# Side-chain swaps in a minibinder against putative prefoldin subunit 2

Target, putative prefoldin subunit 2 from Pentapetalae (possibly a single domain): MAGKVEGDGKEPINEQAVANIYGAIRSEINQIYSKITELEMEVSEHSLVINAIQPLDPSRRCYRMIGGVLVERTIKEVLPAVQRNKEGLEEVIARLNEALEKKKKELVALHREFL

Starting binder, 69 residues: SDEVESLLREFARLLARAEKRGIRKVGENLFVAPRSDGEDDEDDEEEDRALVEALQEVIERLREALRRQ

The predicted pose of the binder on its target:
């Protein structure tokens, strides 16, 4: 009967800390997903603009608002700019999808390790 | 509000003029002008630019007024 000590074992605080981390990861996942959805709507809007102006004469006049100033452009100038902007948005979405998958893997690893 | 209603009426009036002129809004910050057919086009171009500027100003005023509501 020499002193067995059931001291300092794991406490409910350890489970609460894991639950808090789990919640934080899920919140980040939701934020990334929301941003992806927002950017996909922007890509769709750019696609509609491209579809509308692509068949037009390249010399046709456009009025574009840039930083509160109305600027006269042509389709020849605007179409490539809109296409490049759309490609940039698509690249950001791809990076966010990569970040989303990393966060999902973190969640699975946490579950496997502690649950 | 009376401000929002007045701005909506002005917006509708300007939009009708733009559509009659063949001006098309194709994006948030982009309007396409009608085809240019001849030498009188310089006066038409100034009118079209002024109309687009007026439309954008009314849209901005509407955004601000709705934010205050």
């Amino acid at each position: 009967m020499a002193g067995k000590v059931e001291g300092d074992g794991k406490e409910p605080i350890n489970e609460q800390a894991v639950a808090n981390i789990y919640g934080a990861i899920r919140s980040e996942i939701n934020q990334i997903y929301s941003k992806i959805t927002e950017l996909e709507m922007e890509v769709s809007e750019h696609s509609l603009v491209i579809n509308a102006i692509q068949p037009l004469d390249p010399s046709r006049r456009c009025y574009r608002m840039i930083g509160g100033v109305l600027v006269e452009r042509t389709i020849k100038e605007v179409l490539p700019a809109v296409q490049r902007n759309k490609e940039g948005l698509e690249e950001v979405i791809a990076r966010l999808n990569e970040a989303l998958e990393k966060k999902k893997k973190e969640l699975v690893a946490l579950h496997r390790e502690f649950l | 509000s009376d401000e929002v209603e007045s701005l909506l009426r002005e917006f509708a009036r300007l939009l009708a003029r733009a559509e009659k002129r063949g001006i098309r809004k194709v994006g948030e910050n982009l309007f396409v002008a009608p085809r240019s057919d001849g030498e009188d086009d310089e006066d038409d171009e100034e009118e079209d630019r002024a109309l687009v500027e007026a439309l954008q100003e009314v849209i901005e005023r509407l955004r601000e007024a709705l934010r205050r509501q």

The site comprised a helical surface of the target (including Val49, Ala52, Ile53 and Val78), the loop residues Leu56 and Arg60, and strands carrying Arg61 to Met65, Leu70 and Glu72. Binder residues 29 to 33, centred on its second strand, paired with the target backbone from Arg61 to Met65, while the binder's second helix lay over target Tyr63, Met65 and Leu70.

All structures and changes in binding were computed, and none was checked by measurement. Each candidate was built on the running best, initially the starting binder, and compared with it.

## The paired strand and nearby loops

F31I replaced a binder phenylalanine whose backbone was hydrogen-bonded to that of target Tyr63. The swap was predicted to weaken binding and was not kept. Ile31 retained the bond and packed against Tyr63, but binder Asn29 lost its packing on target Met65, and binder Val32 on target Leu56. These neighbouring losses may have outweighed the local gain.

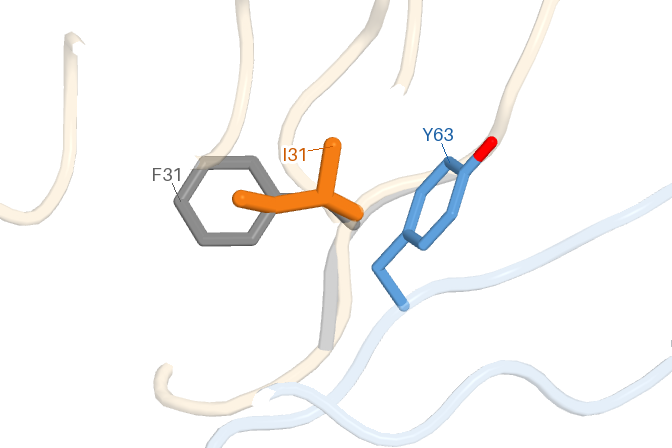
F31I beside target Tyr63, with the old side chain in gray, the new one in orange and the target in blue. Here and below, any dashes link polar atoms that lie close in one sampled model; the description keeps to bonds found in a majority of the models.

N29R and L30Q were tested together. Binder Asn29 had a backbone bond and packing with target Met65, and binder Leu30 rested on target Cys62, Arg64 and Val78. The predicted effect was strongly negative, although no reliable binding arrangement emerged. A polar glutamine may have suited the largely nonpolar patch poorly, but the swaps could not be separated.

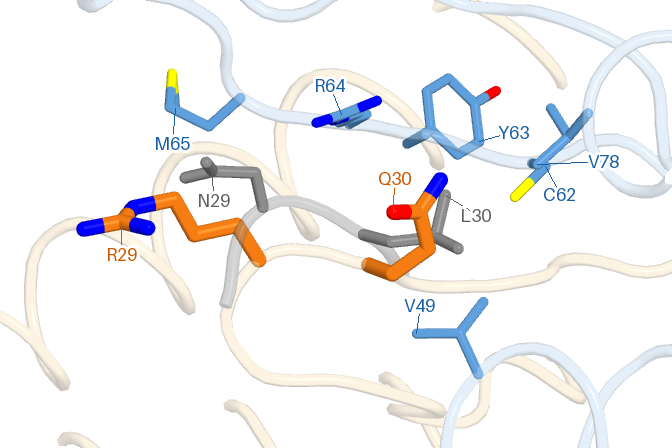
N29R and L30Q with target Val49, Cys62 to Met65 and Val78.

The next candidate combined I23L, at a binder loop position without steady target contact, with A33P. Binder Ala33 made backbone hydrogen bonds to target Arg60 and Arg61 and packed on Arg61 and Tyr63. The pair was predicted to be deleterious, and its placement on the target was uncertain. Proline lacks a backbone NH and could have disrupted the pairing, though I23L may also have contributed.

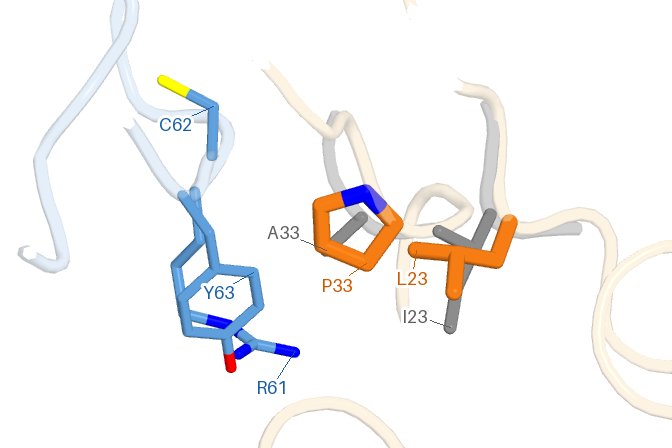
I23L and A33P, shown with target Arg61, Cys62 and Tyr63.

V32R altered the binder strand residue that lay against target Leu56 and Arg60. It was expected to reduce affinity sharply, and the complex could not be modelled with confidence. A long, positive side chain was plausibly a poor match for a hydrophobic leucine and another arginine.

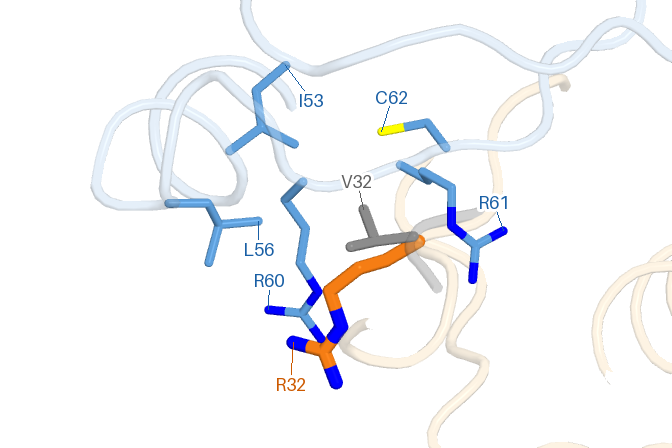
V32R among target Ile53, Leu56 and Arg60 to Cys62.

## Contacts around target Arg60 to Tyr63

E45D shortened a binder helix residue that packed and formed a salt bridge with target Arg61, hydrogen-bonded to Tyr63 and sat near the like-charged Glu72. The swap was predicted to be neutral. Asp45 reproduced all these contacts, suggesting that exact length mattered little. The running best stayed unchanged.

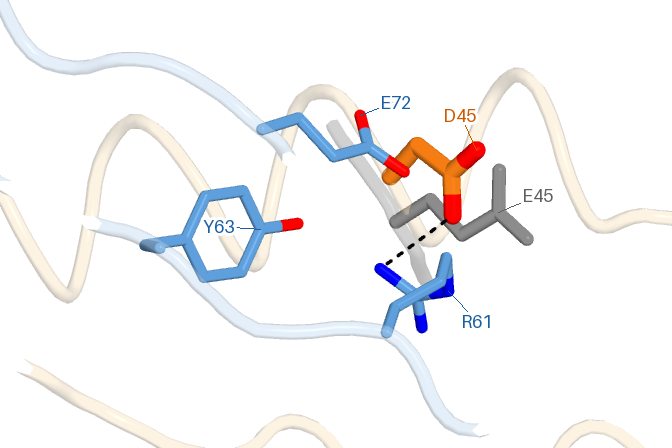
E45D with target Arg61, Tyr63 and Glu72.

E45N removed that same charge and was paired with E53Y, where the binder glutamate had touched target Leu70. The predicted effect was again neutral, and neither swap was retained. Asn45 hydrogen-bonded to target Arg61 and Tyr63, and Tyr53 packed on target Met65. Binder Arg35 and Ser36 gained contacts while binder Asn29 and Val32 lost packing, so the salt bridge was either dispensable or compensated for.

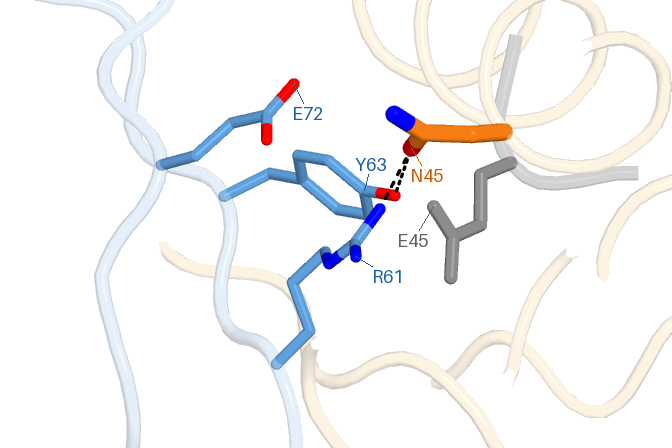
E45N near target Arg61, Tyr63 and Glu72.

V32L lengthened the binder side chain facing target Leu56 and Arg60. It was predicted to strengthen binding, and this candidate became the running best. Leu32 kept both partners and binder Phe31 gained packing on target Tyr63, although binder Glu45 lost its salt bridge to target Arg61. A slightly longer aliphatic group probably filled the space better without adding charge.

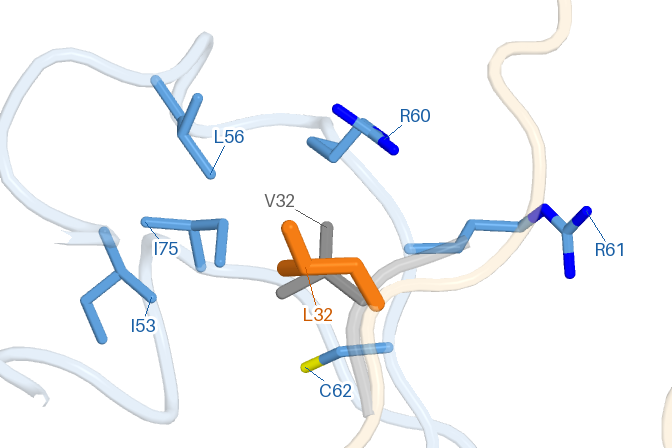
V32L with target Ile53, Leu56, Arg60 to Cys62 and Ile75.

E45Y and V52I both enlarged residues of the binder helix. Glu45 now only grazed target Arg61 and Tyr63, whereas Val52 packed on target Tyr63 and Leu70. Together they were predicted to impair binding. Ile52 kept its partners, and Tyr45 packed on target Tyr63 and bonded to the Leu70 backbone. However, binder Arg49 lost its own bond to that backbone, and binder Glu53 and Gln56 lost their packing. The added bulk may have shifted the helix.

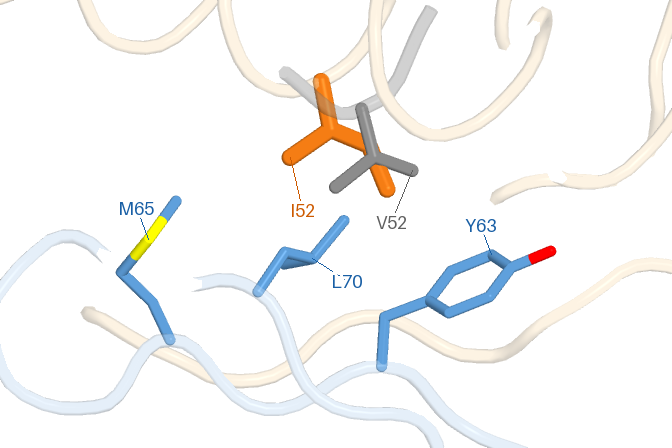
V52I against target Tyr63, Met65 and Leu70.

R35K exchanged a binder loop arginine that lay against target Arg60 despite their like charges. No appreciable change in affinity was expected, and the swap was not adopted. Lys35 preserved both the packing and the charge pairing, consistent with a conservative replacement.

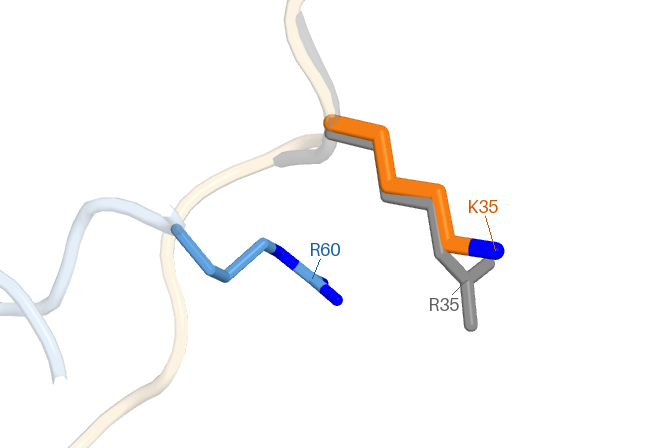
R35K next to target Arg60.

R49E reversed the charge of a binder helix residue that packed on target Leu70 and hydrogen-bonded to its backbone. This was predicted to be neutral, leaving the running best in place. Glu49 lacked the bond and approached the acidic target Glu72, but packed on target Tyr63 and Leu70. Packing by the side chain's carbon stem may have mattered more than its charge.

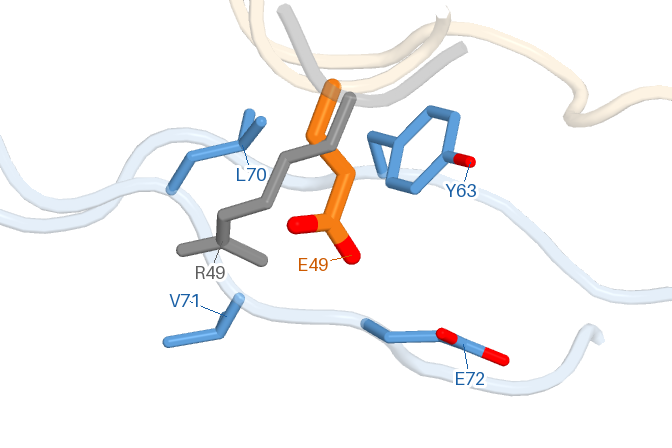
R49E with target Tyr63 and Leu70 to Glu72.

## The strand edges and the helix contact at target Met65

A33I and R35M were introduced together, at the binder alanine bonded to target Arg60 and Arg61 and the binder arginine beside target Arg60. The candidate was predicted to weaken binding greatly. Ile33 kept the backbone bonds and added target Cys62 to its packing, while Met35 stayed on Arg60 without the charge repulsion. Binder Phe31 lost packing on target Tyr63, and binder Arg49 on target Leu70. Crowding by the branched isoleucine was a possible cause, but neither swap was tested alone.

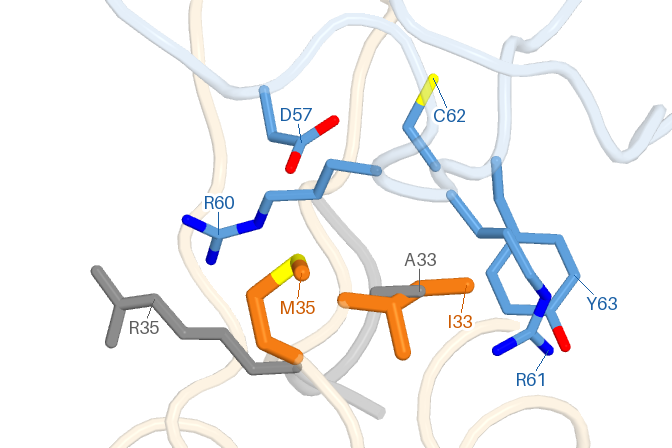
A33I and R35M with target Asp57 and Arg60 to Tyr63.

V26Y placed an aromatic ring on the binder's first strand, where valine had only brushed target Val49, Ala52 and Ile53. It was predicted to be strongly deleterious. Tyr26 packed on target Val49 and Ala52, and the salt bridge from binder Glu45 returned, but binder Leu30 lost contact with target Arg64. These changes did not readily explain so large a penalty; the ring may have been too bulky.

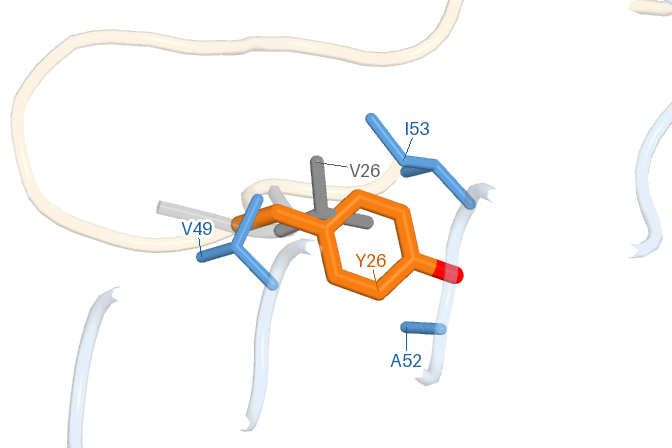
V26Y facing target Val49, Ala52 and Ile53.

Q56F and L66R both lay in the binder's second helix. Gln56 packed on target Met65, and Leu66 had no steady target contact. The pair was expected to enhance affinity, and both swaps joined V32L in the running best. Phe56 covered target Met65 and Leu70, while Arg66 made no steady contact; binder Asn29 and Phe31 lost some packing. An aromatic ring on this hydrophobic patch was the likelier source of the gain, though its contribution was not isolated.

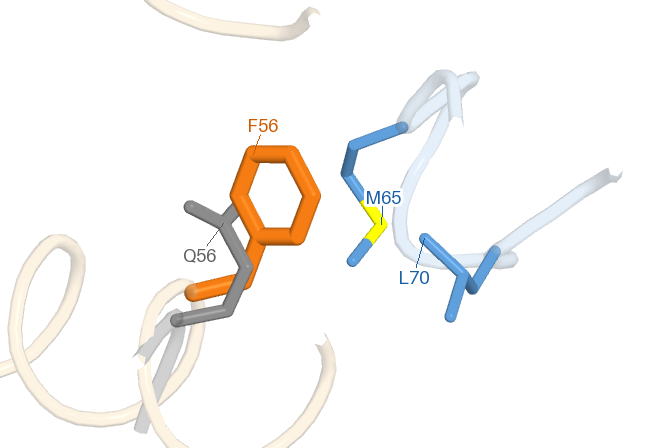
Q56F against target Met65 and Leu70.

## The central strand and its surroundings

A33S and V52F changed binder Ala33, which packed on target Arg61 and Tyr63, and binder Val52, which packed on target Tyr63 and Leu70. A large negative effect was predicted. Ser33 kept its backbone bonds but lost the Tyr63 contact, while Phe52 retained the valine's partners. Binder Leu32 moved from target Leu56 and Arg60 to Ile53 and Ile75, and binder Leu30 left target Ile53. Either swap could have disturbed the seating of the strand.

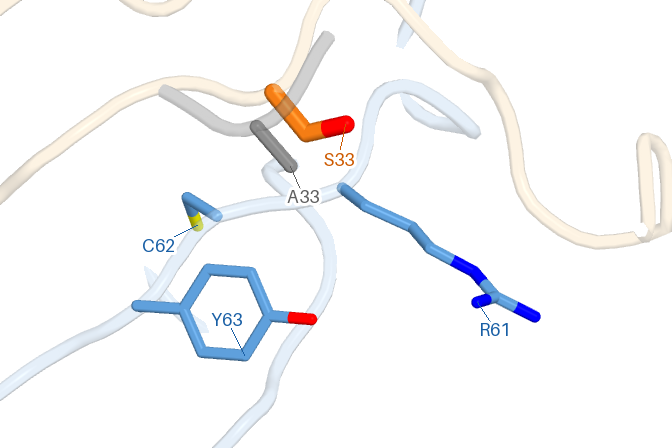
A33S with target Arg61, Cys62 and Tyr63.

L32F enlarged the binder leucine lying on target Leu56 and Arg60. It was predicted to impair binding severely. Phe32 additionally reached target Ile53 and Cys62, but binder Leu30 lost target Ile53, and binder Glu28 came near the like-charged target Glu45. The space apparently accommodated leucine better than valine but was too tight for a rigid ring.

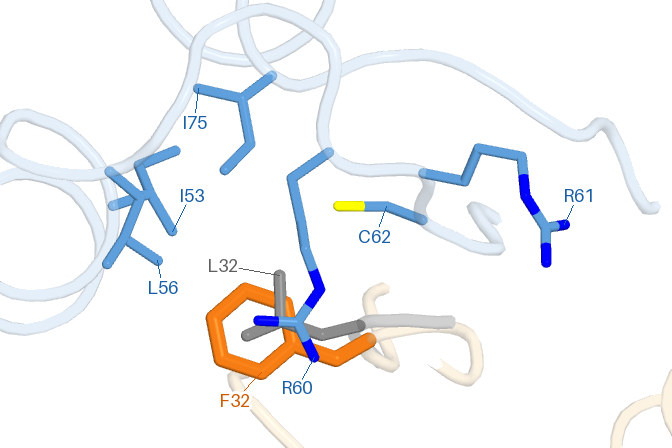
L32F among target Ile53, Leu56, Arg60 to Cys62 and Ile75.

L30V was combined with G38D. Binder Leu30 packed on target Ile53, Cys62, Arg64 and Val78, whereas binder Gly38 had no steady target contact. The predicted effect was neutral, and the pair was not kept. Val30 packed on target Val49 and Cys62, and Asp38 made no steady contact. New packing of binder Phe31 on target Tyr63 and binder Phe56 on target Arg64 may have offset the smaller side chain.

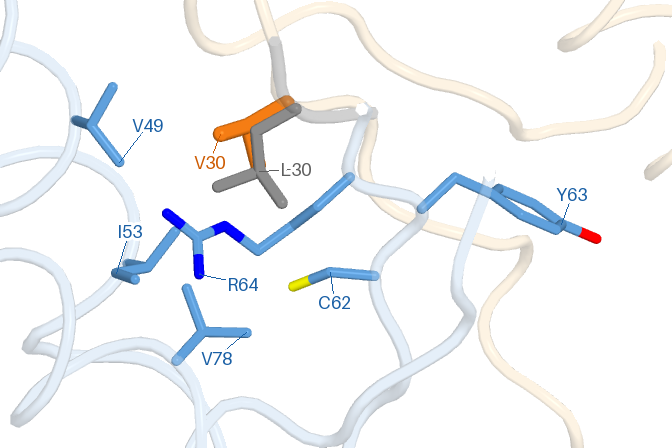
L30V with target Val49, Ile53, Cys62 to Arg64 and Val78.

G38D was also tested alone at that non-contacting binder loop position. It was predicted to be neutral and was not retained. Asp38 again formed no steady target contact, which suggested that L30V had itself been roughly neutral.

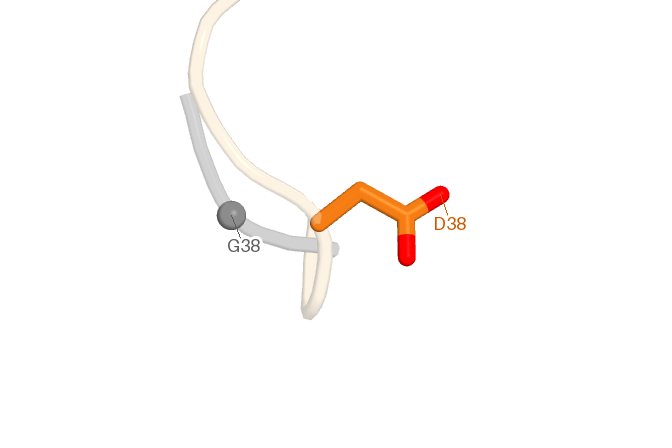
G38D, with no target residue close enough to be drawn.

## What the target wants from a binder

The best design overall carried V32L, Q56F and L66R. Its interface was modelled with confidence, and it was predicted to bind far more strongly than the starting binder.

Final binder: SDEVESLLREFARLLARAEKRGIRKVGENLFLAPRSDGEDDEDDEEEDRALVEALFEVIERLREARRRQ

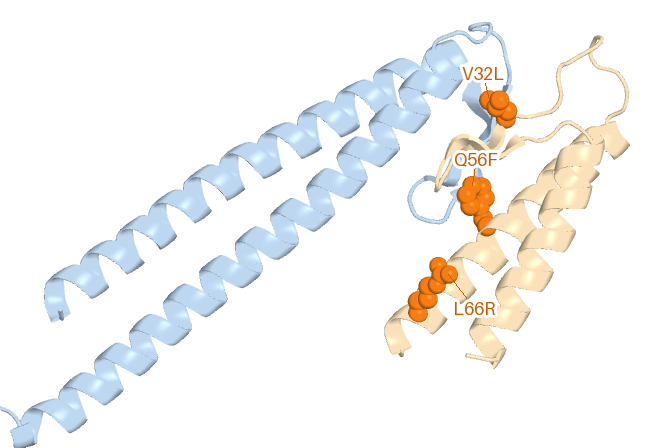
The final complex, with the target in pale blue, the binder in pale orange and the side chains that differ from the start as orange spheres.

The predictions favored a strand paired with target Arg61 to Met65 through the backbone of binder residues 29, 31 and 33. Along it, they favored an aliphatic residue at 30, phenylalanine over isoleucine at 31, and leucine at 32 against target Leu56 and Arg60. Alanine remained the safest choice at 33, although every replacement there came with another swap.

On the binder helix, the models favored nonpolar cover for target Tyr63, Met65 and Leu70, provided by Val52 and probably improved by Phe56. Charge appeared less important at binder positions 45 and 49, and positions 35 and 38 tolerated lysine and aspartate, respectively.

The predictions argued against arginine or phenylalanine at binder position 32 and tyrosine at 26. More tentatively, they disfavored glutamine at 30 with arginine at 29, and added bulk at 52. Throughout, side chains that fitted the available space fared better in the models than those that simply touched more of the target.